# Editing a Nanobody Against NrdH-Redoxin, One Mutant at a Time

The target is NrdH-redoxin from Auritidibacter, possibly a single domain of it. NrdH-redoxins are small proteins that supply electrons to ribonucleotide reductase, the enzyme that makes DNA building blocks.

Target sequence: MSTDDCAPDTPPPVLQVLVKSGCHLCEEAIATAEQIAEEFHVDCGVIDASLRPDLAERFVEEIPVLFVDGLQRDFWRIDTVRLRALLSARRPSSDRPSIEAE

The binder is a nanobody, a single antibody domain that reaches its target mostly through three loops, CDR1 to CDR3.

Starting nanobody: QVQLQESGGGLVQAGGSLRLSCAASGTTFRYNNVGWYRQAPGKEREFVAAISRRGRTEYADSVKGRFTISRDNAKNTVYLQMNSLKPEDTAVYYCAVSSGYRGDYRNPDYWGQGTQVTVSS

Co-folded model of the target and the binder:
């Protein structure tokens, strides 16, 4: 089985933010990622480290961590200029219209 | 470690009401999706209701209009208000939590121990 169980009928979000409780930067990171995801019409997910001890251990000093398409791209405070540039450079997907129609 | 504790179950007459609570420790409901499930004797566990981290709710058809799920993030607690109870609602009720990145509350990561609800006719 894979290390991260994904719902079979739901693609992973383009943006994901790894967070933990008691983390003063995490709320701002979530708000920033969600705002920018909305601007670019992509999904944003939140991964709670308390439910993923493997990720908590791997990223212990970097939470909150921003992932774009599953790759770590930022941590602590999201650089919004760089995130917008990354999303602008993404090739439009033929699957995006069906996700957005929902 | 993550722990979920349900409370508020009990015996109630048909047509009555109960409110279940689920309190969490070791995690926060603020970042997670939370669901209620139930299992009657001899039956498989079934979905009842869910609330996403952003507040969106879903209900099984059998409980729509009678049950309401809600969340109080300040108390780290999720509630299930059960009105117009029927004998068919008799079951052990479980709360369960899942990460929001999975997008599917039907595959919870952690489960509570359950609380019994019994509806007499």

Residues are numbered sequentially along each chain, not by an antibody scheme. Structures and outcomes alike are computed, not measured: each effect comes from comparing how a structure prediction model rates the interfaces.

The target's site combines a strand edge (Cys44 to Asp48), a helix face (Glu27, Ile30, Glu34) and a greasy spot at Leu51. In the starting model, the binder's CDR1 lies across the helix and Leu51: Arg30 forms a salt bridge with Glu27, Tyr31 sits among Val19, Glu27, Ile30 and Asp48, and Asn32 hydrogen-bonds to Asp48. Arg53 in CDR2 pairs with Glu34. CDR3 runs along Val46, while binder residues Val2, Val97 and Tyr110 rest against Leu51.

Each mutant below is built on the best design so far and compared with it.

## Y31K, R53K and R102P

The first mutant changes all three CDRs. Tyr31 packs against target residues Val19, Glu27, Ile30 and Asp48 and hydrogen-bonds to Glu27. Arg53 forms a salt bridge with Glu34 and leans on Val46. Arg102, in CDR3, only grazes Asp5.

Should Y31K, R53K and R102P be adopted, the target is predicted to be held far more weakly. The starting design stays the best so far. The model finds no dependable placement for this mutant, so its contacts can't be read. Swapping an aromatic ring for a flexible charged chain beside Val19 and Ile30 is a plausible part of the problem.

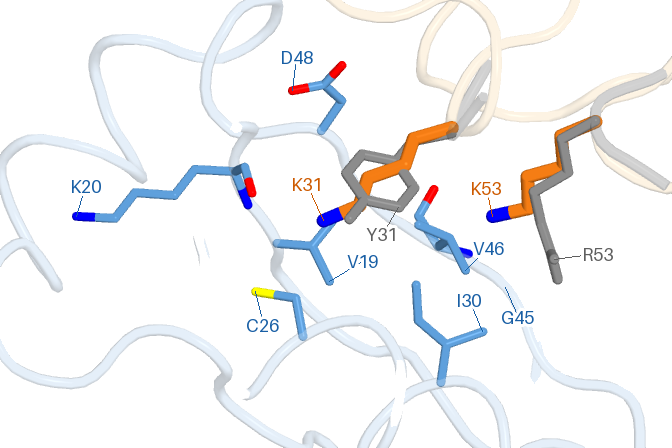
Y31K and R53K near target residues Val19, Ile30, Val46 and Asp48, with the old side chains gray, the new ones orange and the target blue, the mutant laid onto the earlier design's pose. Dashes in these pictures mark polar contacts in a single prediction; the discussion ignores those that don't recur across predictions.

## T28K, R54K and G100W

Thr28 in CDR1 lies near Ser21 and Asp48 without firm contact, and Arg54 in CDR2 is similarly loose beside Glu34. Gly100 in CDR3 shares a backbone-to-backbone hydrogen bond with Val46.

T28K, R54K and G100W together seem to leave the predicted affinity about intact, so the best design so far is unchanged. Lys28 now packs on Ser21, Lys54 stays loosely near Glu34, and Trp100 covers Gly45 in place of the hydrogen bond to Val46. Gly26 gains a backbone hydrogen bond to Ser50. New contacts may simply offset the lost one.

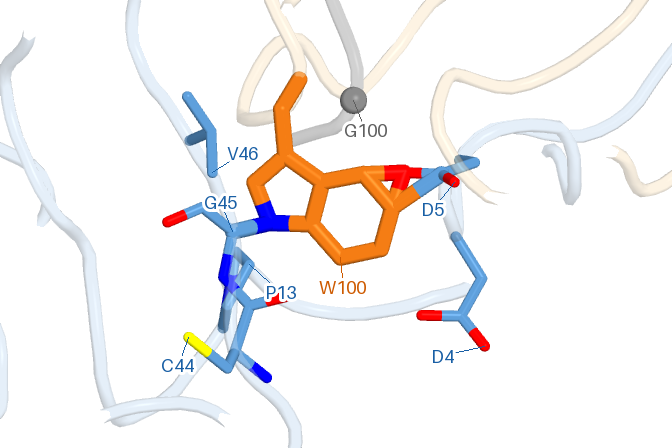
G100W beside target residues Pro13, Cys44, Gly45 and Val46.

## Y31W and Y101L

Tyr31 is again the residue set among Val19, Glu27, Ile30 and Asp48. Tyr101, in CDR3, has a backbone-to-backbone hydrogen bond with Val46.

In terms of predicted binding, Y31W with Y101L is an improvement over the running best, and both substitutions are carried forward. Trp31 keeps the hydrogen bond to Glu27 and extends its packing to Lys20, Ser21 and Val46. Leu101 turns to Ile47, Leu55, Ile99 and Glu100, with its backbone bonded to Gln16, and Arg102 gains a salt bridge with Glu100. The larger ring probably helps by covering more surface, though the two substitutions aren't separated.

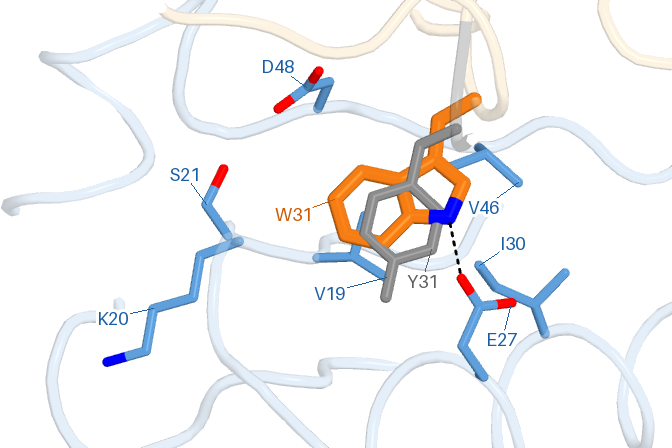
Y31W among target residues Val19, Lys20, Glu27, Ile30 and Val46.

## F29L, G100T and R102N

Phe29 in CDR1 has no steady contact with the target. Gly100 hydrogen-bonds through its backbone to Gln16 and Val46, and Arg102 holds its salt bridge with Glu100.

Here's the takeaway for F29L, G100T and R102N: predicted binding improves by a large margin, and all three are kept. Thr100 now uses its side chain to hydrogen-bond to the backbone of Val46, something glycine can't do. Thr28 also bonds to Ser21 through both backbone and side chain. Yet Asn102 gives up the salt bridge, and Leu101 loses its backbone bond to Gln16. The binder shifts in its pose as well, and the contacts don't fully explain so large a gain.

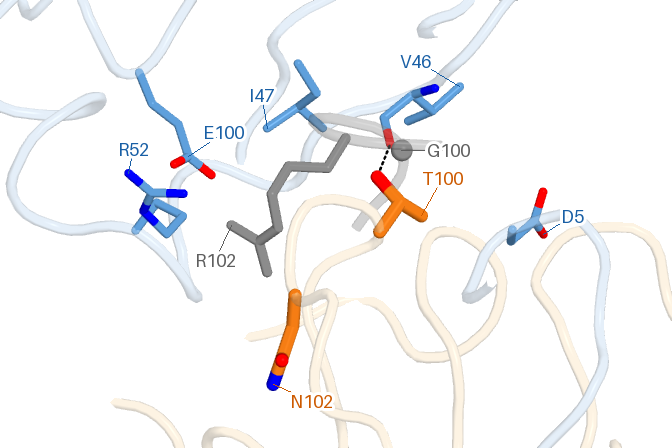
G100T and R102N near target residues Val46, Ile47, Arg52 and Glu100.

## T27F, Y105K and Y110N

Thr27 in CDR1 bonds to Ser21 through its backbone and to Asp48 through its side chain, while touching Leu51. In CDR3, Tyr105 packs on Met1 and Tyr110 on Leu51.

Should T27F, Y105K and Y110N be adopted, the target is predicted to be held far more weakly, so the previous best stands. Phe27 still covers Leu51 but makes neither hydrogen bond. Lys105 touches nothing steadily, and Asn110 is only near Leu51. The pose moves, and Trp31 loses its packing on Cys26 and Asp48. Part of the cost may be that phenylalanine has no polar group to offer Asp48.

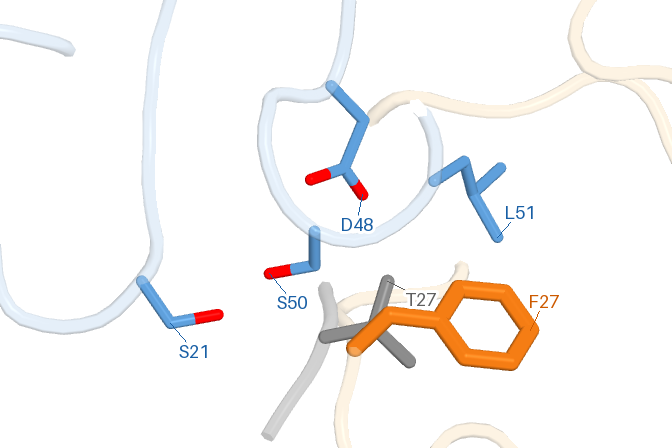
T27F beside target residues Ser21, Asp48, Ser50 and Leu51.

## T28I, N32R and Y110M

Thr28 hydrogen-bonds to Ser21 through side chain and backbone, and its backbone also reaches Asp48. Asn32 hydrogen-bonds to Asp48 and packs on Leu51, which Tyr110 covers too.

T28I, N32R and Y110M seem to diminish the predicted affinity greatly, and the best design so far is retained. No trustworthy arrangement emerges from the model, so individual contacts can't be compared. One likely factor is that isoleucine can't hydrogen-bond to Ser21 through its side chain.

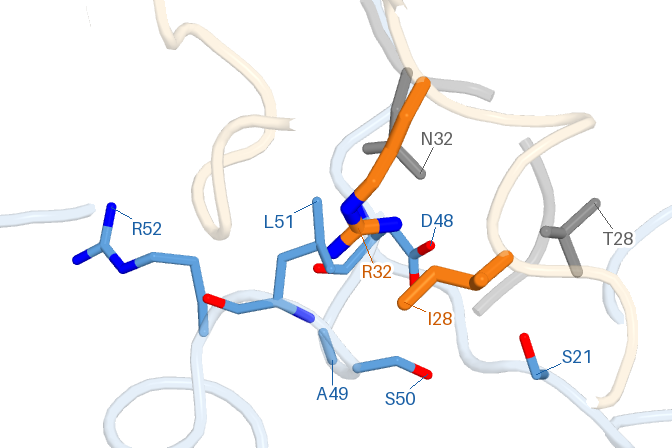
T28I and N32R near target residues Ser21, Asp48 and Leu51, with the mutant laid onto the earlier design's pose.

## T27A, L101R and Y110F

Thr27 holds Ser21 and Asp48 by hydrogen bonds and touches Leu51. Leu101 packs on Ile47, and Tyr110 on Leu51.

In terms of predicted binding, T27A, L101R and Y110F amount to a large step backward from the running best, which is unchanged. Ala27 keeps only loose proximity to its old partners, and Arg101 finds no steady contact. Phe110 still covers Leu51. Arg54 gains a salt bridge with Glu34, but Trp31 loses its packing on Glu27 and Cys26 as the pose shifts. A charged arginine is probably a poor replacement for leucine beside Ile47.

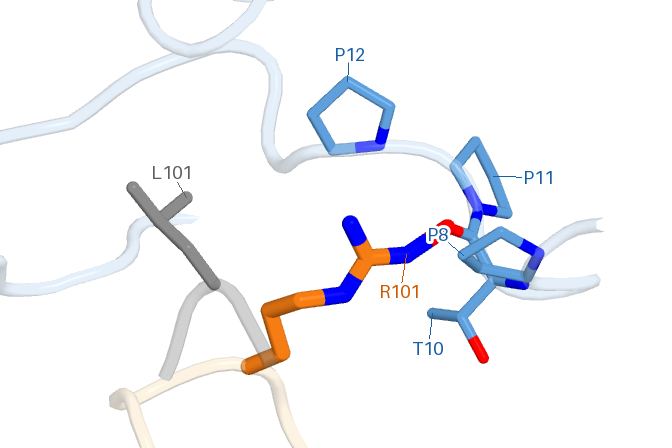
L101R near target residues Pro8, Thr10, Pro11 and Pro12, with the old binder laid onto the new pose.

## T27L, T28S and E58M

Thr27 and Thr28 form the hydrogen-bonded stretch of CDR1 facing Ser21 and Asp48. Glu58, in CDR2, packs on Met1 and Ser2, and its side chain bonds to the backbone of Ser2.

Here's the takeaway for T27L, T28S and E58M: predicted binding deteriorates badly, and the mutant is set aside. The model commits to no clear pose. Ser28 keeps a hydroxyl, but Leu27 and Met58 can't replace the side-chain hydrogen bonds lost at their positions, which may contribute.

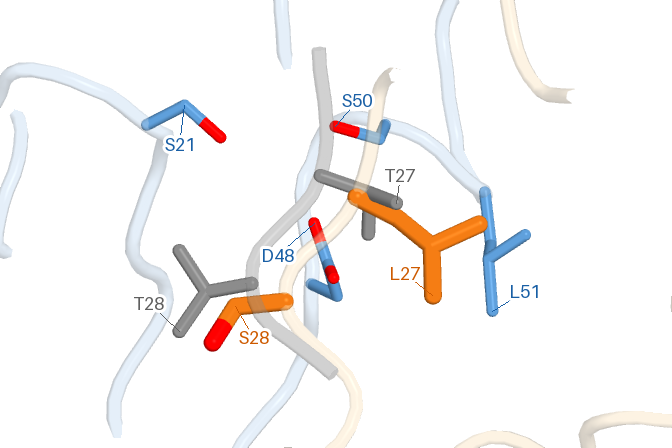
T27L and T28S beside target residues Ser21, Asp48, Ser50 and Leu51.

## W31Y and L101Y

Trp31 spans Val19, Lys20, Ser21, Cys26, Glu27, Ile30, Val46 and Asp48, with a hydrogen bond to Glu27. Leu101 sits on Ile47.

Should W31Y and L101Y be adopted, the target is predicted to be held far more weakly; the best design so far keeps both Trp31 and Leu101. Tyr31 retains the hydrogen bond to Glu27 but packs only on Val19, Ile30 and Asp48. Tyr101 leaves Ile47 for Pro12 and Pro13. Thr27 gains a hydrogen bond to Ser50, while binder residues Ala50 and Tyr105 come away from Met1. The smaller ring at 31 likely leaves surface uncovered.

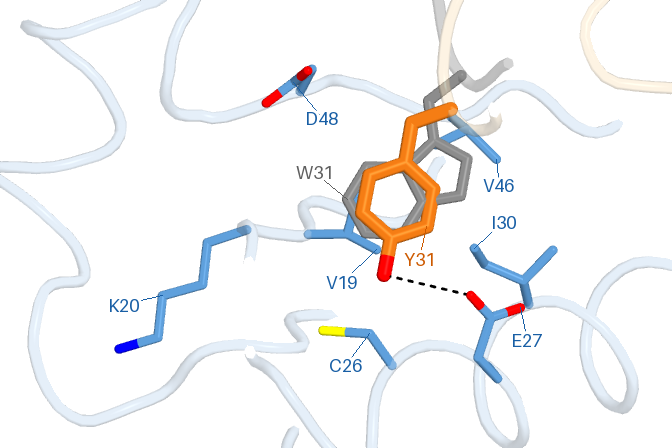
W31Y among target residues Val19, Lys20, Glu27, Ile30 and Val46.

## T28Y, R56K and E58Y

Thr28 hydrogen-bonds to Ser21 and Asp48. Arg56 in CDR2 hovers near Ser2 and Asp4, and Glu58 holds Met1 and Ser2.

T28Y, R56K and E58Y seem to diminish the predicted affinity, plainly though not drastically, so nothing is carried forward. Tyr28 packs on Ser21 without the hydrogen bonds, Lys56 stays loosely near Asp4, and Tyr58 moves to Cys6 and Ala7. Thr100 gains a backbone-to-backbone bond with Val46, but Asn32 loses its packing on Leu51. The new packing probably doesn't repay the hydrogen bonds lost at 28 and 58.

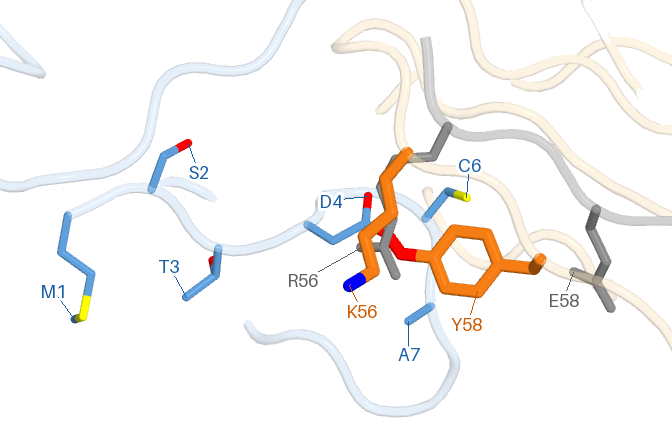
R56K and E58Y near target residues Met1, Ser2, Asp4, Cys6 and Ala7.

## W31Y, T100F and L101Y

This mutant repeats W31Y and L101Y and adds a change at Thr100, whose side chain bonds to the backbone of Val46. Trp31 and Leu101 start from the same broad packing and the same seat on Ile47 as before.

In terms of predicted binding, W31Y, T100F and L101Y are a large step backward from the running best, which stays in place. Tyr31 and Tyr101 make the same contacts as in the earlier pair, and Phe100 merely comes near Ala7. Phenylalanine can't supply the side-chain hydrogen bond to Val46, but since the pair without it also does far worse, its own share can't be judged.

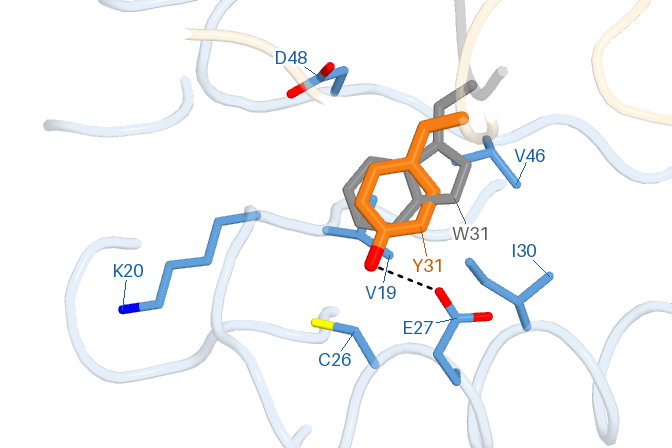
W31Y among target residues Val19, Lys20, Glu27, Ile30 and Val46.

## R53L, R54K and T100M

Arg53 forms a salt bridge with Glu34, bonds to the backbone of Cys44 and packs on Val46. Arg54 also bonds to the backbone of Cys44, and Thr100 to that of Val46.

Here's the takeaway for R53L, R54K and T100M: predicted binding deteriorates sharply, and the running best holds. Leu53 only hovers near Asp5 and Val46, Lys54 packs on Asp5, and Met100 packs on Pro13, Gly45 and Val46. Trp31 also loses contact with Cys26 and Glu27. An uncharged leucine can't pair with Glu34, which is a likely part of the loss.

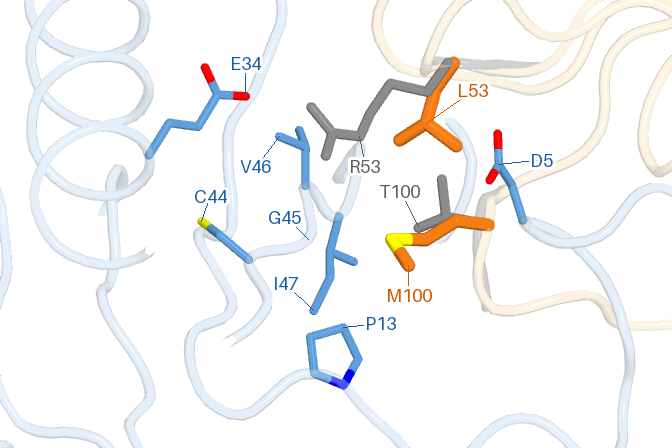
R53L and T100M near target residues Glu34, Cys44, Gly45 and Val46.

## N33R, R54K and G103A

Asn33 in CDR1 is only loosely near Asp5. Arg54 bonds to the backbone of Cys44, and Gly103 in CDR3 has no steady contact.

Should N33R, R54K and G103A be adopted, the target is predicted to be held more tightly, and the three join the best design so far. The contacts don't show why: Arg33 touches nothing steadily, Lys54 sits loosely by Asp43 and Cys44, and Ala103 just approaches Cys6 and Pro8. Ala50 and Tyr105 even lose their packing on Met1.

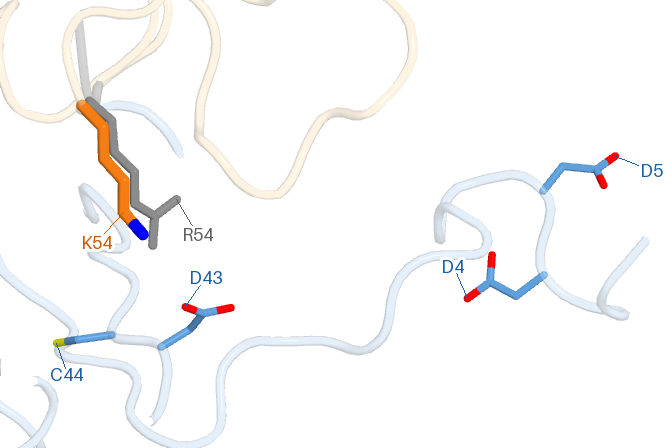
R54K near target residues Asp4, Asp5, Asp43 and Cys44.

## N32L, S99N and L101Y

Asn32 hydrogen-bonds to Asp48 and packs on Leu51. Ser99 in CDR3 packs on Leu51, and Leu101 on Ile47.

N32L, S99N and L101Y seem to diminish the predicted affinity greatly, leaving the best design so far as it was. Leu32 still covers Leu51 but loses Asp48. Asn99 does gain a hydrogen bond to the backbone of Asp48, and Tyr101 again moves to Pro12 and Pro13. Leucine's lack of a polar group for Asp48 may be part of the cost.

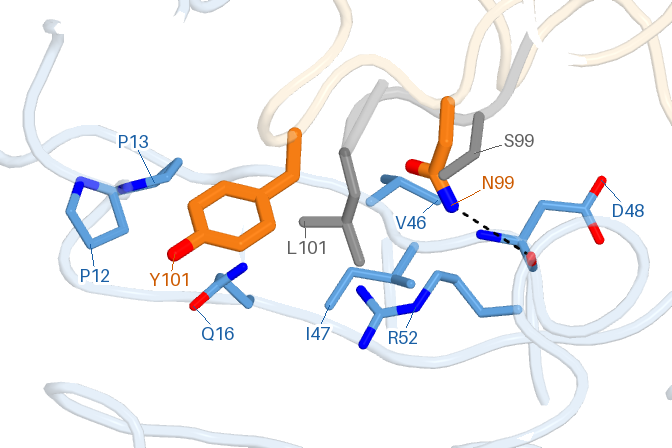
S99N and L101Y near target residues Pro12, Pro13, Ile47 and Asp48.

## W31F and T100W

Trp31 covers Val19, Lys20, Ser21, Glu27, Ile30, Val46 and Asp48. Thr100 bonds through its side chain to the backbone of Val46.

In terms of predicted binding, W31F with T100W is a large step backward from the running best, which is kept. Phe31 still packs on Val19, Ile30, Val46 and Asp48 but no longer reaches Lys20, Ser21 or Glu27. Trp100 lies near Val46 without its hydrogen bond. An aromatic ring alone may not be enough at 31; its size probably matters too.

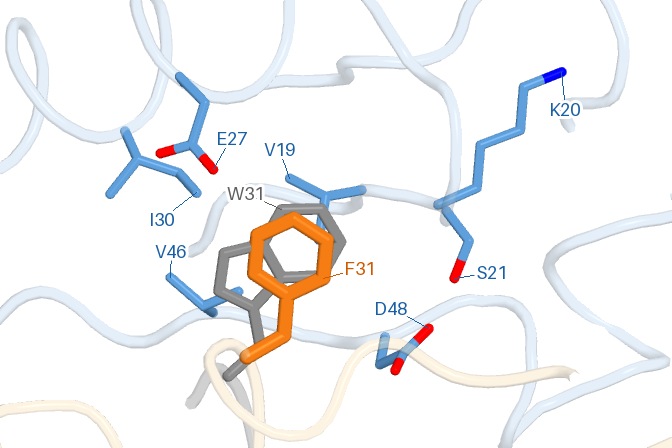
W31F among target residues Val19, Lys20, Glu27, Ile30 and Val46.

## G26Q, R53T and S99I

Gly26 in CDR1 makes a backbone hydrogen bond to Ser50. Arg53 holds Glu34 and the backbone of Cys44, and Ser99 packs on Leu51.

Here's the takeaway for G26Q, R53T and S99I: predicted binding deteriorates severely, and none of the three is adopted. The modelled complex is too uncertain to read contacts from. Threonine carries no charge to pair with Glu34, a plausible contributor.

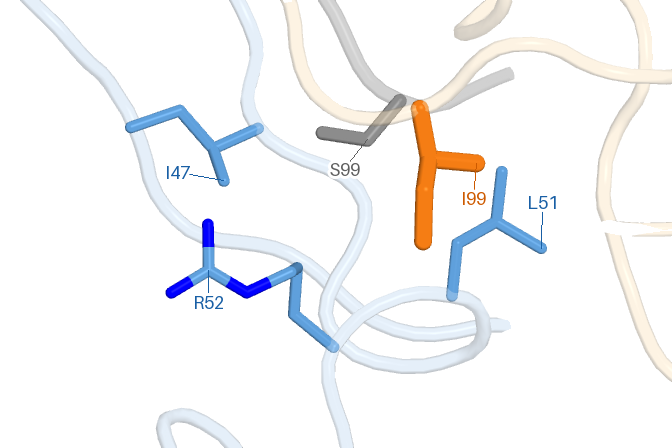
S99I near target residues Ile47, Leu51 and Arg52, with the mutant laid onto the earlier design's pose.

## R30S and S99N

Arg30 in CDR1 forms a salt bridge with Glu27, and Ser99 rests on Leu51.

Should R30S and S99N be adopted, the target is predicted to be held far more weakly, so the best design so far remains. Ser30 makes no steady contact, while Asn99 still packs on Leu51. Glu58 now lies close to Asp4, which has the same charge. The lost salt bridge at 30 is the likeliest cause, though the pair was not split.

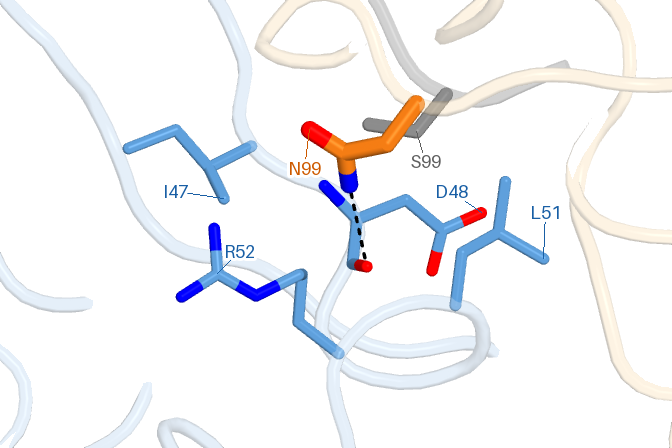
S99N near target residues Ile47, Asp48, Leu51 and Arg52.

## R30N, W31L and R53Y

Arg30 and Arg53 pair with Glu27 and Glu34, and between them Trp31 spreads over the strand and helix.

R30N, W31L and R53Y seem to diminish the predicted affinity greatly, and the mutant is not carried forward. Asn30 has no steady contact, Leu31 keeps only Val46 and Asp48, and Tyr53 manages a hydrogen bond to Glu34 and packing on Val46. Neither asparagine nor tyrosine carries the positive charge that suits these glutamates, which probably hurts.

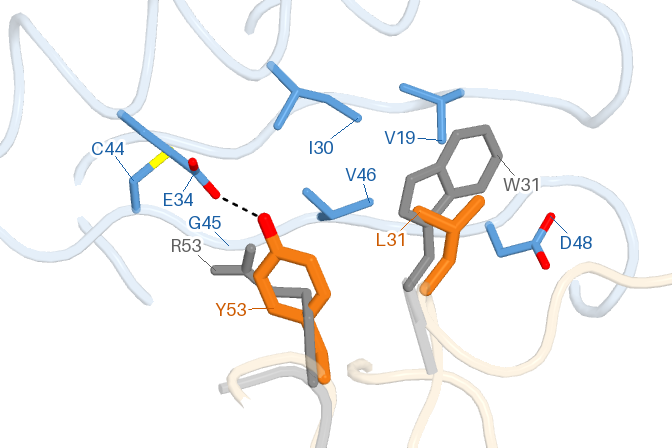
W31L and R53Y near target residues Val19, Ile30, Glu34 and Val46.

## The final design

The overall best is the mutant that added N33R, R54K and G103A to the earlier Y31W, Y101L, F29L, G100T and R102N. It is predicted to bind far better than the starting nanobody, with a confidently modelled interface.

Final nanobody: QVQLQESGGGLVQAGGSLRLSCAASGTTLRWNRVGWYRQAPGKEREFVAAISRKGRTEYADSVKGRFTISRDNAKNTVYLQMNSLKPEDTAVYYCAVSSTLNADYRNPDYWGQGTQVTVSS

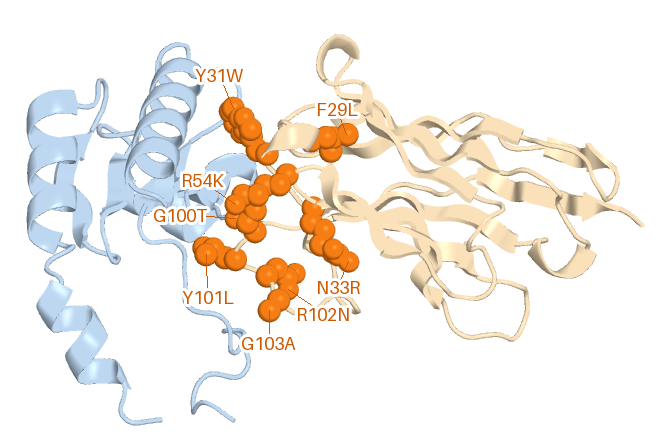
The whole final complex, with the target pale blue, the binder pale orange and the side chains that differ from the start shown as orange spheres.

## What this target wants from a binder

Most substitutions were tested in company, so these lessons are what the predictions favor, not isolated effects.

At position 31, they favor tryptophan, wide enough to cover Val19, Ile30 and Val46 together. Mutants with tyrosine, phenylalanine or leucine in its place all fare far worse. On either side, arginine at 30 and 53 suits Glu27 and Glu34. Every mutant that replaces either one does far worse, including the one with lysine at 53, so charge alone may not be enough there.

Small polar residues suit the rest of CDR1. Thr27 and Asn32 serve Asp48 while touching Leu51, and greasy replacements at either appear only in mutants that do far worse. Thr28 is best left alone now that it bonds to Ser21, although lysine there was tolerated in the starting design.

In CDR3, the predictions favor threonine at 100, bonded to the Val46 backbone, and leucine at 101, against Ile47. Bulky residues at 100 accompany large losses in the later design, though tryptophan was neutral in the starting one. Tyrosine or arginine at 101 also accompanies large losses once leucine is in place. Ser99 and Tyr110 are safest kept against Leu51, and Glu58 near Ser2, but their individual weight is unproven.

Position 54 looks more forgiving: lysine there appears in mutants that gain, hold steady and lose. Above all, the predictions warn against trading away the arginine pairs with Glu27 and Glu34, the broad ring at 31, or the polar contacts to Asp48.